Scientist: Which surface of the target, bacterial 6-carboxy-5,6,7,8-tetrahydropterin synthase, does this nanobody cover?

Target: MYTVIKRIEVSASHRLHLSYQSKCENLHGHNWVITVYCRARELNEDGMVVDFTKIKTMVKDRLDHRDLNEVLPFNPTAENIARWVCDNVDCCYKVEVRESEGNVAVYEED

Starting nanobody: QVQLVESGGGLVQPGRSLRLSCAASGYIKSTATMAWYRQAPGKQRELVASIWSDGRAYYADSVKGRFTISRDNGKNTVYLQMNSLKPEDTAVYYCNVGITDYWGQGTQVTVSS

Computed backbone of the complex, before any changes:
């Protein structure tokens, strides 16, 4: 089993739609750290699980320097971002999203 | 490489219905999220609806209760059922699949008397 891990830094803003009133409903920014875990038993024709540059480009082009509420098709919690990246990146089985120091959400496939 | 082809747009009267389709050709991950966006003249592109592989859907407030997103994973196709159409729904409708920022030519929906 081959595993590759890509850490990506993203500067982006968001606000959350909550069932209760909170400061998180106001637009605010974070320096996000997104760590993408991909694996495969067999390498592709280029000898890779997945191209590191492709992972970086897919995540950064969509998220970096953006308002996440404008570019993401869901309420942009760290948990939803983690699942969305995992569900949409080839060979991905786990994503960690650090919203800020000490605030990390992890999504992992069963 | 994925190609997206939107269809099903047209000119309809207010209160009528349309069903949009978007077929993806090429490989997409089975867990890929599918979504519909729209862009009216002079406005920014906005999310209309999205659907996760497990069927969880999200809708913009302006269409909630009127539009229904669905998908056929066997055909790599996403649908948008648009009921009770209003002139404000007039736009070019685009689909998007996965994290890739690919936008096709879209399908025009015009709601007018």
């Amino acid at each position: 089993m081959y595993t590759v891990i890509k850490r990506i830094e993203v500067s982006a803003s968001h606000r959350l739609h909550l069932s209760y009133q909170s400061k998180c409903e106001n637009l605010h920014g974070h320096n996000w750290v997104i760590t993408v875990y991909c694996r495969a038993r067999e390498l592709n024709e280029d000898g890779m699980v997945v191209d590191f540059t492709k992972i970086k480009t897919m995540v950064k082009d969509r998220l970096d320097h953006r308002d996440l509420n404008e570019v993401l098709p869901f309420n942009p919690t760290a948990e939803n971002i983690a699942r969305w990246v995992c569900d949409n990146v080839d060979c991905c089985y786990k994503v960690e999203v650090r919203e800020s120091e000490g605030n990390v959400a992890v999504y992992e496939e069963d | 490489q994925v190609q997206l082809v939107e269809s099903g747009g047209g000119l309809v009267q207010p209160g009528r219905s349309l069903r949009l389709s978007c077929a993806a050709s090429g490989y997409i991950k089975s867990t890929a999220t599918m979504a519909w966006y729209r862009q009216a003249p002079g406005k920014q592109r906005e999310l209309v609806a999205s659907i996760w592989s497990d069927g969880r859907a999200y809708y913009a407030d302006s269409v909630k209760g009127r539009f229904t997103i669905s998908r056929d994973n066997g055909k790599n196709t996403v649908y948008l059922q648009m009921n009770s159409l209003k002139p404000e729904d007039t736009a070019v409708y685009y689909c998007n699949v996965g994290i890739t920022d690919y936008w096709g030519q879209g399908t025009q929906v015009t709601v007018s008397s």

Colleague: A patch of helices and loops where the target's Met58, Pro73, Phe74 and Trp84 lie among polar Arg62, Arg83, Asp87, Asn88 and Asp90. Numbering is sequential along each chain, without antibody conventions. Every structure and effect on binding here is computed, not measured.

Scientist: What does the first round's change, Gly98→Val in CDR3, do?

Colleague: The predicted effect is negative. Glycine only grazes the target's Arg62, Trp84 and Asn88, and valine leaves no reliable pose, perhaps for lack of room.

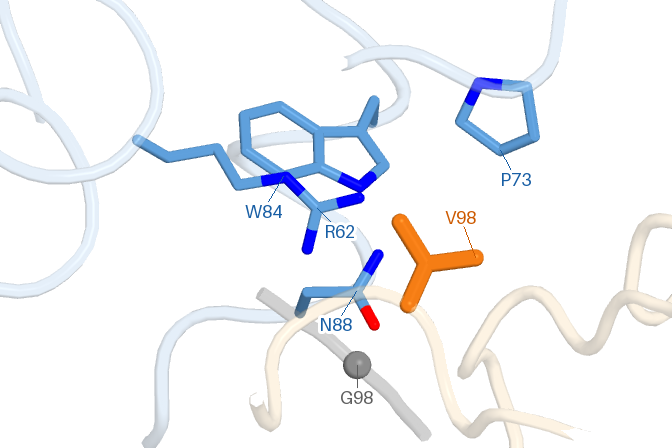
Gly98→Val, with the old residue gray, the new orange, and target Arg62, Trp84 and Asn88 blue. Only one of the repeated predictions is pictured each time, with dashes for its possible hydrogen bonds; the text goes by what most predictions agree on, which may be fewer bonds.

Scientist: And nearby Thr100→Tyr?

Colleague: The calculation is essentially indifferent, so the parent sequence stays. Threonine skims target Met58 and Arg62, whereas tyrosine rests against Met58 and hydrogen-bonds to Asp90. Binder Ile99 loses its backbone bond to Arg62, possibly offsetting that.

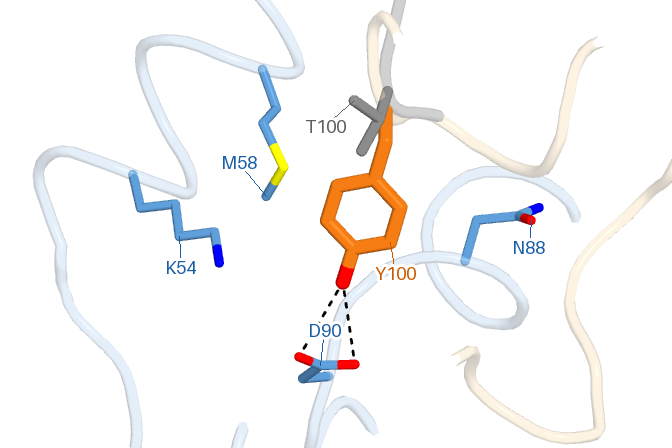
Thr100→Tyr with target Met58 and Asp90.

Scientist: What about Ala32→Ser + Asp54→Gln + Gly98→Gln + Ile99→Tyr, across all three CDRs?

Colleague: It is strongly disfavored, with no dependable placement. It removes the charge that pairs with target Arg83 and enlarges two CDR3 residues near target Trp84, but no single change can be blamed.

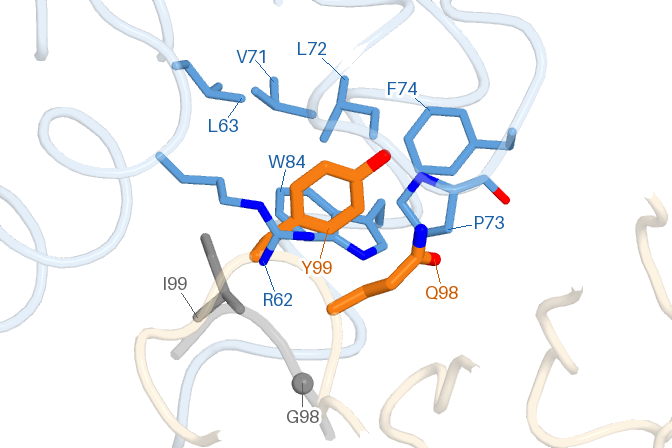
Ile99→Tyr + Gly98→Gln laid onto the earlier pose, with target Arg62 and Trp84.

Scientist: How does Ile99→Gln + Thr100→Tyr fare?

Colleague: The predicted effect is large and positive, and this becomes the parent sequence. Isoleucine lay against target Met58, Val59, Trp84, Asn88 and Val89. Gln99 instead bonds to Asn88 through its backbone, while Tyr100 just brushes Arg62. Binder Tyr27 and Thr33 gain hydrogen bonds to target Asp90 and Trp84, though Tyr37 loses one to Arg62. Since Tyr100 alone was neutral, glutamine seems decisive, possibly with tyrosine's help, and may let the loops settle differently.

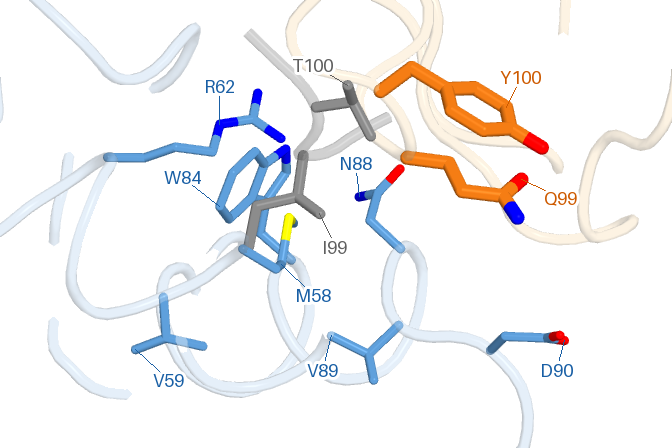
Ile99→Gln + Thr100→Tyr with target Met58, Arg62, Trp84 and Asn88.

Scientist: Next, Ala32→Tyr + Trp52→Asp + Arg56→Tyr + Asp101→Asn?

Colleague: The calculation heavily disfavors it and finds no convincing pose. In CDR2, Trp52 covered target Phe74 and Arg83, and Arg56 bonded to Asn80. Losing the broad ring is one plausible cause among several.

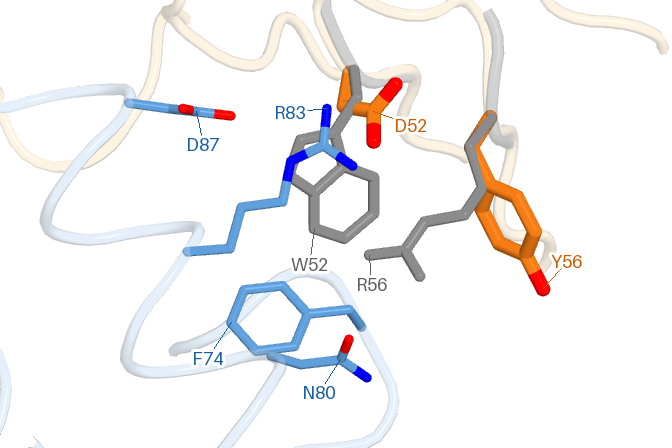
Arg56→Tyr + Trp52→Asp laid onto the earlier pose, with target Phe74, Asn80 and Arg83.

Scientist: And Trp52→Leu + Asp54→Asn?

Colleague: Its predicted effect is strongly negative. Leucine loses tryptophan's hold on target Phe74 and Arg83, neutral asparagine forfeits the Arg83 salt bridge, and the nanobody shifts. Either loss could be responsible.

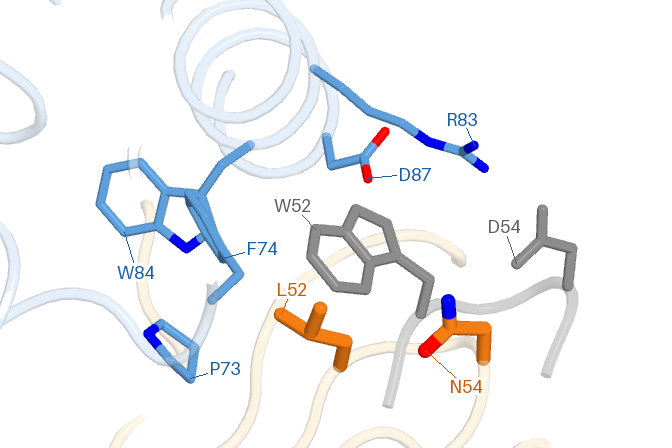
Trp52→Leu + Asp54→Asn with target Phe74, Arg83 and Trp84.

Scientist: What happens with Gly98→Glu?

Colleague: It is sharply disfavored. Glycine's backbone hydrogen bond to target Arg62 gives way to a salt bridge, but binder Thr33 loses contact with target Trp84. Accommodating the side chain apparently costs more than the charge pair returns.

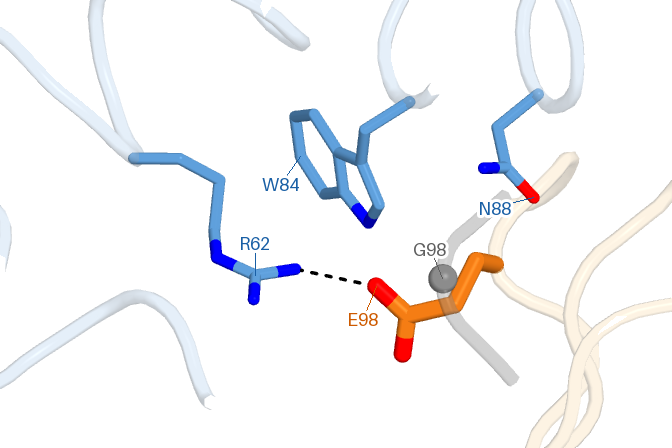
Gly98→Glu with target Arg62, Trp84 and Asn88.

Scientist: And Gln99→Phe?

Colleague: The calculation gives a large negative effect. The ring recovers much of isoleucine's packing, against target Met58, Trp84, Asn88 and Val89, yet binder Tyr27 and Thr33 lose their bonds to Asp90 and Trp84. Hydrophobic bulk here may hold CDR1 out of position.

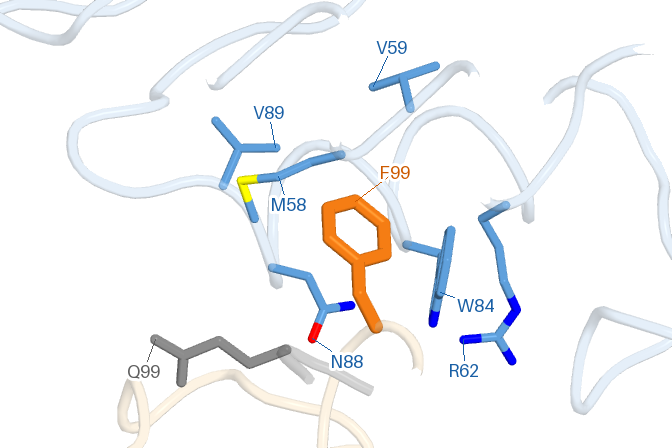
Gln99→Phe, the old binder laid onto the new pose, with target Met58, Trp84 and Val89.

Scientist: What does Tyr27→His do in CDR1?

Colleague: It is favored by the calculation and joins the parent sequence. Histidine keeps tyrosine's packing and hydrogen bond with target Asp90, and binder Gln99 now bonds to Asp90 too. The smaller ring may let them share that carboxylate.

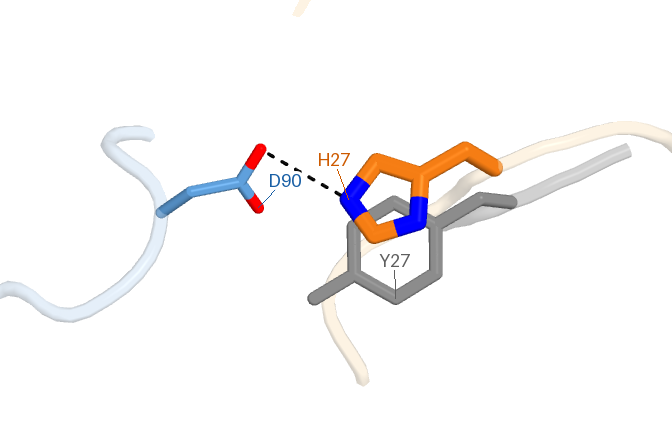
Tyr27→His with target Asp90.

Scientist: How about Lys29→Asn + Ser50→Val?

Colleague: The predicted effect is very negative, and the placement becomes uncertain. Lys29 in CDR1 hydrogen-bonded to the target backbone at Cys86, Val89 and Cys92, and Ser50 in CDR2 did so at Pro73. Asparagine probably lacks the reach, and valine has no hydroxyl.

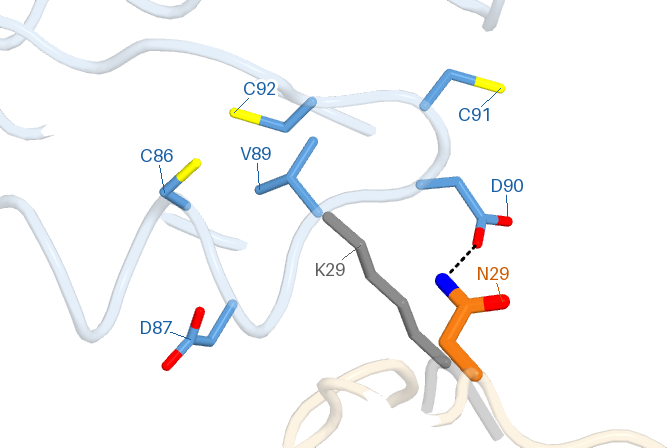
Lys29→Asn with target Cys86, Val89 and Cys92.

Scientist: And the round with Ser50→Phe + Arg56→Asn + Tyr58→Glu + Asn96→Asp?

Colleague: The predicted effect is positive, so all four enter the parent sequence. Phe50 trades serine's hydrogen bond for nonpolar contact across target Pro73, Phe74 and Trp84. Asn56 gives up the Asn80 bond but removes a positive charge beside target Arg83. Binder Glu58 touches only Phe74, where tyrosine also reached Pro73 and Asn75, and position 96 makes no lasting contact either way. Binder Lys29 also gains a salt bridge to target Glu109. Better packing and less repulsion may both contribute, but neither is isolated.

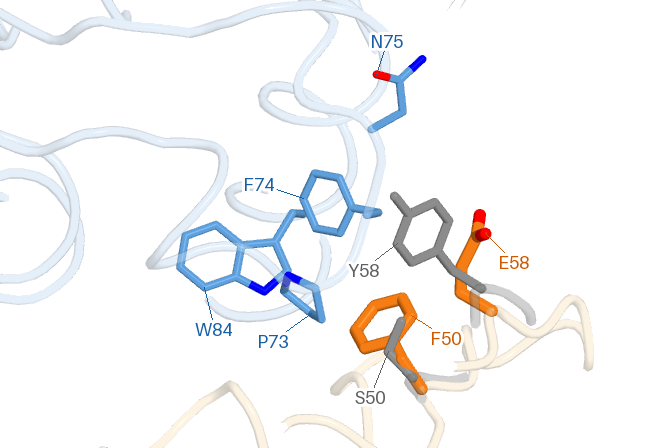
Tyr58→Glu + Ser50→Phe with target Pro73, Phe74 and Trp84.

Scientist: What of Lys29→His + Gly98→Asn?

Colleague: The pair is strongly disfavored, without a trustworthy pose. Histidine is unlikely to reproduce lysine's bonds to the target backbone and Glu109, while asparagine adds bulk near target Arg62.

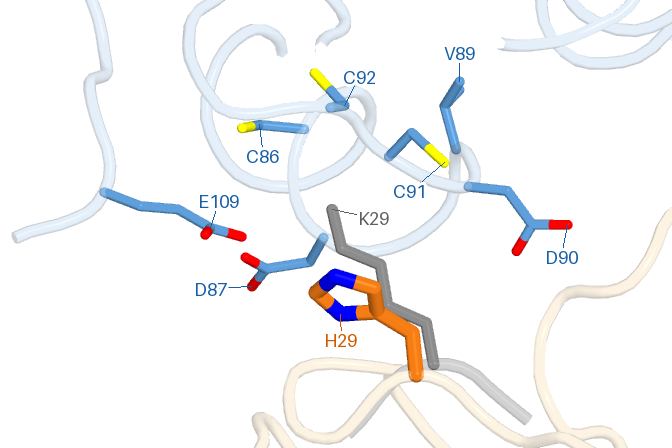
Lys29→His with target Cys86, Val89, Cys92 and Glu109.

Scientist: Then Thr31→Ser + Trp52→Leu?

Colleague: A large negative effect is predicted, and no clear pose emerges. Serine could keep threonine's bond to the target's Asp87 backbone, whereas leucine can hardly span Phe74, Arg83 and Trp84 as tryptophan does. That points to position 52, though only by inference.

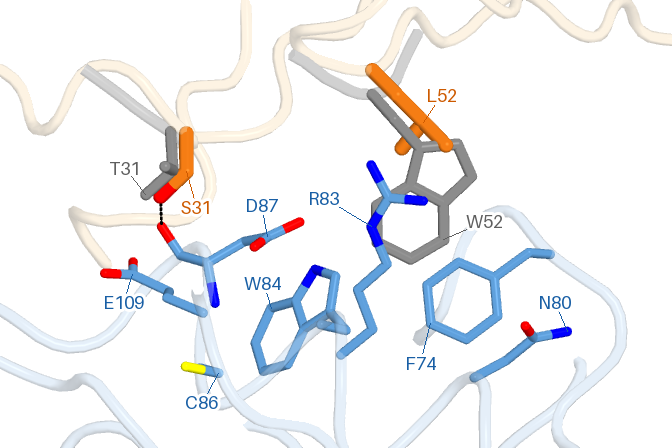
Thr31→Ser + Trp52→Leu with target Phe74, Arg83, Trp84 and Asp87.

Scientist: And Gly98→Asn + Tyr100→Gln?

Colleague: The calculation disfavors it. Both old residues bonded to target Arg62 through their backbones, and their replacements make only glancing contact. Between them, binder Gln99 loses its bonds to Asn88 and Asp90, suggesting a displaced loop.

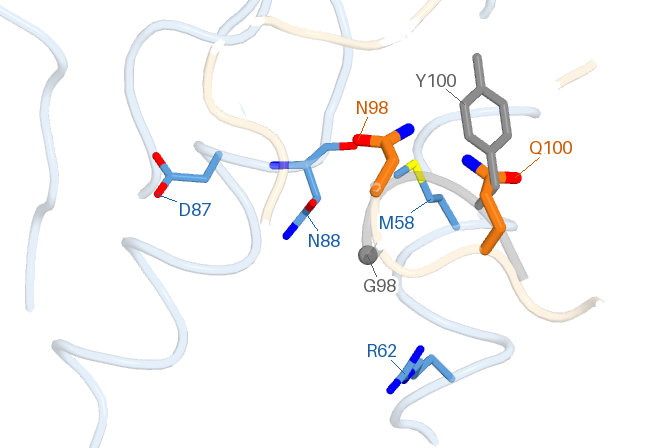
Gly98→Asn + Tyr100→Gln with target Met58, Arg62 and Asn88.

Scientist: What does Phe50→Ile do?

Colleague: Its predicted effect is strongly negative, leaving the pose unresolved. Phenylalanine lay across target Pro73, Phe74 and Trp84. Isoleucine is hydrophobic too, so the ring's reach and flatness probably matter.

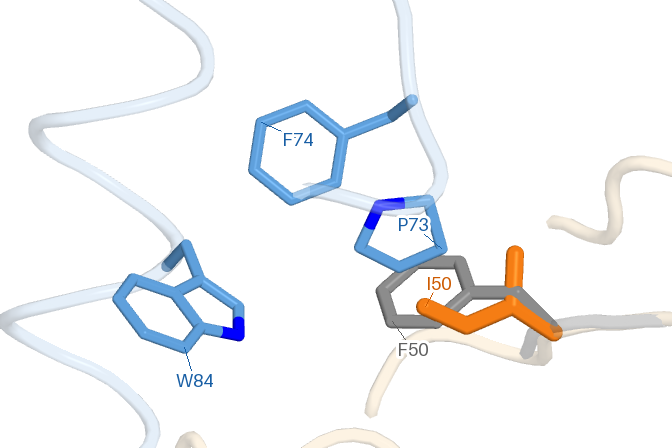
Phe50→Ile laid onto the earlier pose, with target Pro73, Phe74 and Trp84.

Scientist: How about His27→Asn + Lys29→His + Phe50→Trp + Gly98→Asp?

Colleague: That is heavily disfavored, and the nanobody cannot be placed with confidence. The partners of target Asp90, Glu109, Phe74 and Arg62 change together, so their effects cannot be separated.

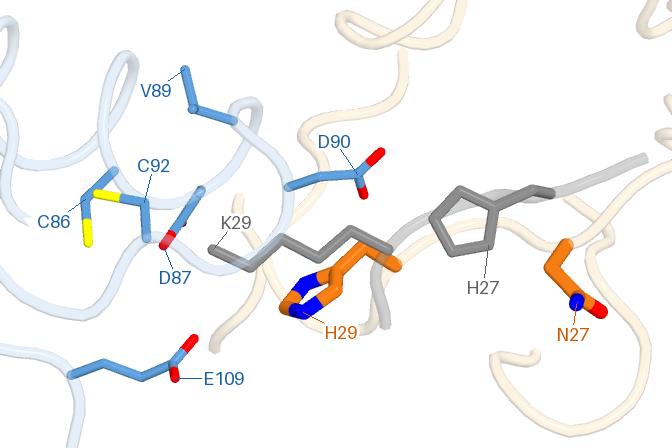
Lys29→His + His27→Asn laid onto the earlier pose, with target Asp90 and Glu109.

Scientist: And Gly98→Lys?

Colleague: The predicted effect is markedly negative. Where glycine's backbone bonded to target Arg62, lysine brings a like charge, and binder Gln99 loses its backbone bond to Asn88. Since valine and glutamate also fare badly, bulk or backbone shape is a likelier common cause than charge.

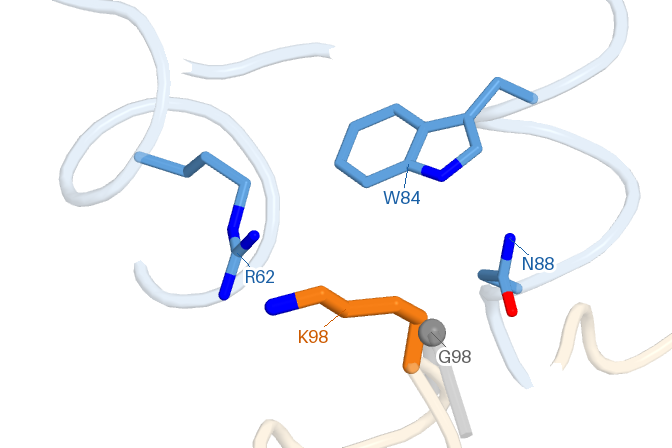
Gly98→Lys with target Arg62, Trp84 and Asn88.

Scientist: What about Lys29→Ile + Thr33→Glu + Phe50→Val + Trp52→Asn?

Colleague: The calculation strongly disfavors it and yields no credible pose. It removes lysine's amine, threonine's hydroxyl beside target Asn88, and both rings over target Phe74 and Trp84. Any of these could matter.

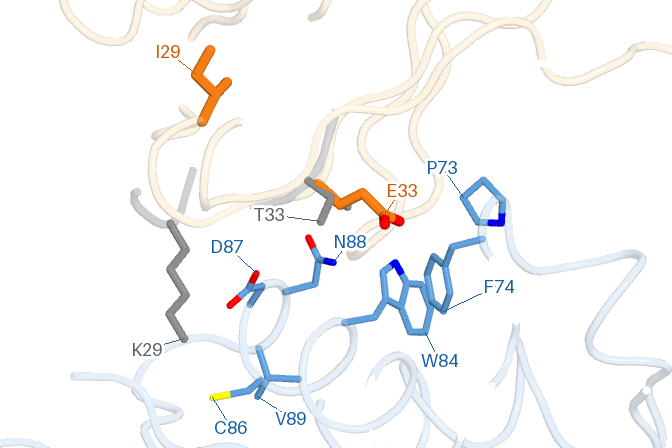
Lys29→Ile + Thr33→Glu laid onto the earlier pose, with target Trp84, Cys86 and Asn88.

Scientist: Which design is best overall?

Colleague: The one carrying Tyr27→His + Ser50→Phe + Arg56→Asn + Tyr58→Glu + Asn96→Asp + Ile99→Gln + Thr100→Tyr. It is strongly favored over the start, with a confidently predicted interface.

Final nanobody: QVQLVESGGGLVQPGRSLRLSCAASGHIKSTATMAWYRQAPGKQRELVAFIWSDGNAEYADSVKGRFTISRDNGKNTVYLQMNSLKPEDTAVYYCDVGQYDYWGQGTQVTVSS

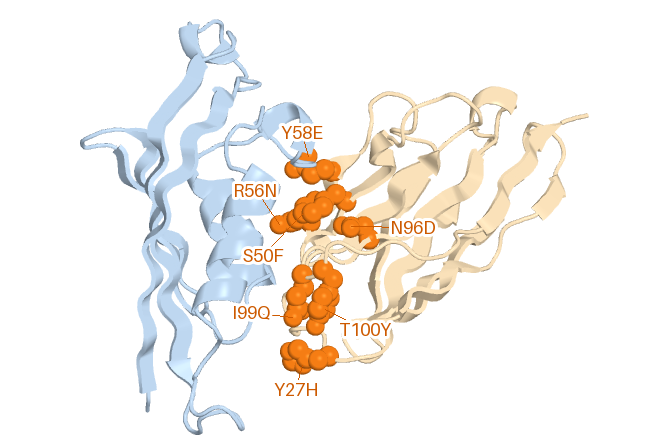
The final complex, target pale blue and binder pale orange, with changed side chains as orange spheres.

Scientist: So what does this target want from a binder?

Colleague: In CDR1, the predictions favor histidine at 27 beside target Asp90, a long, positive Lys29 reaching the target's backbone and Glu109, and threonines at 31 and 33 bonding to Asp87 and Asn88. In CDR2, they favor aromatic rings at 50 and 52 over target Pro73, Phe74 and Trp84, with acidic Asp54 facing Arg83, although only position 50 was changed alone. In CDR3, they favor Gly98, its backbone bonded to target Arg62, and polar Gln99 engaging Asn88 and Asp90. They argue against adding a side chain at 98, hydrophobic bulk at 99, shrinking either CDR2 ring and, judging from combined changes, replacing Lys29.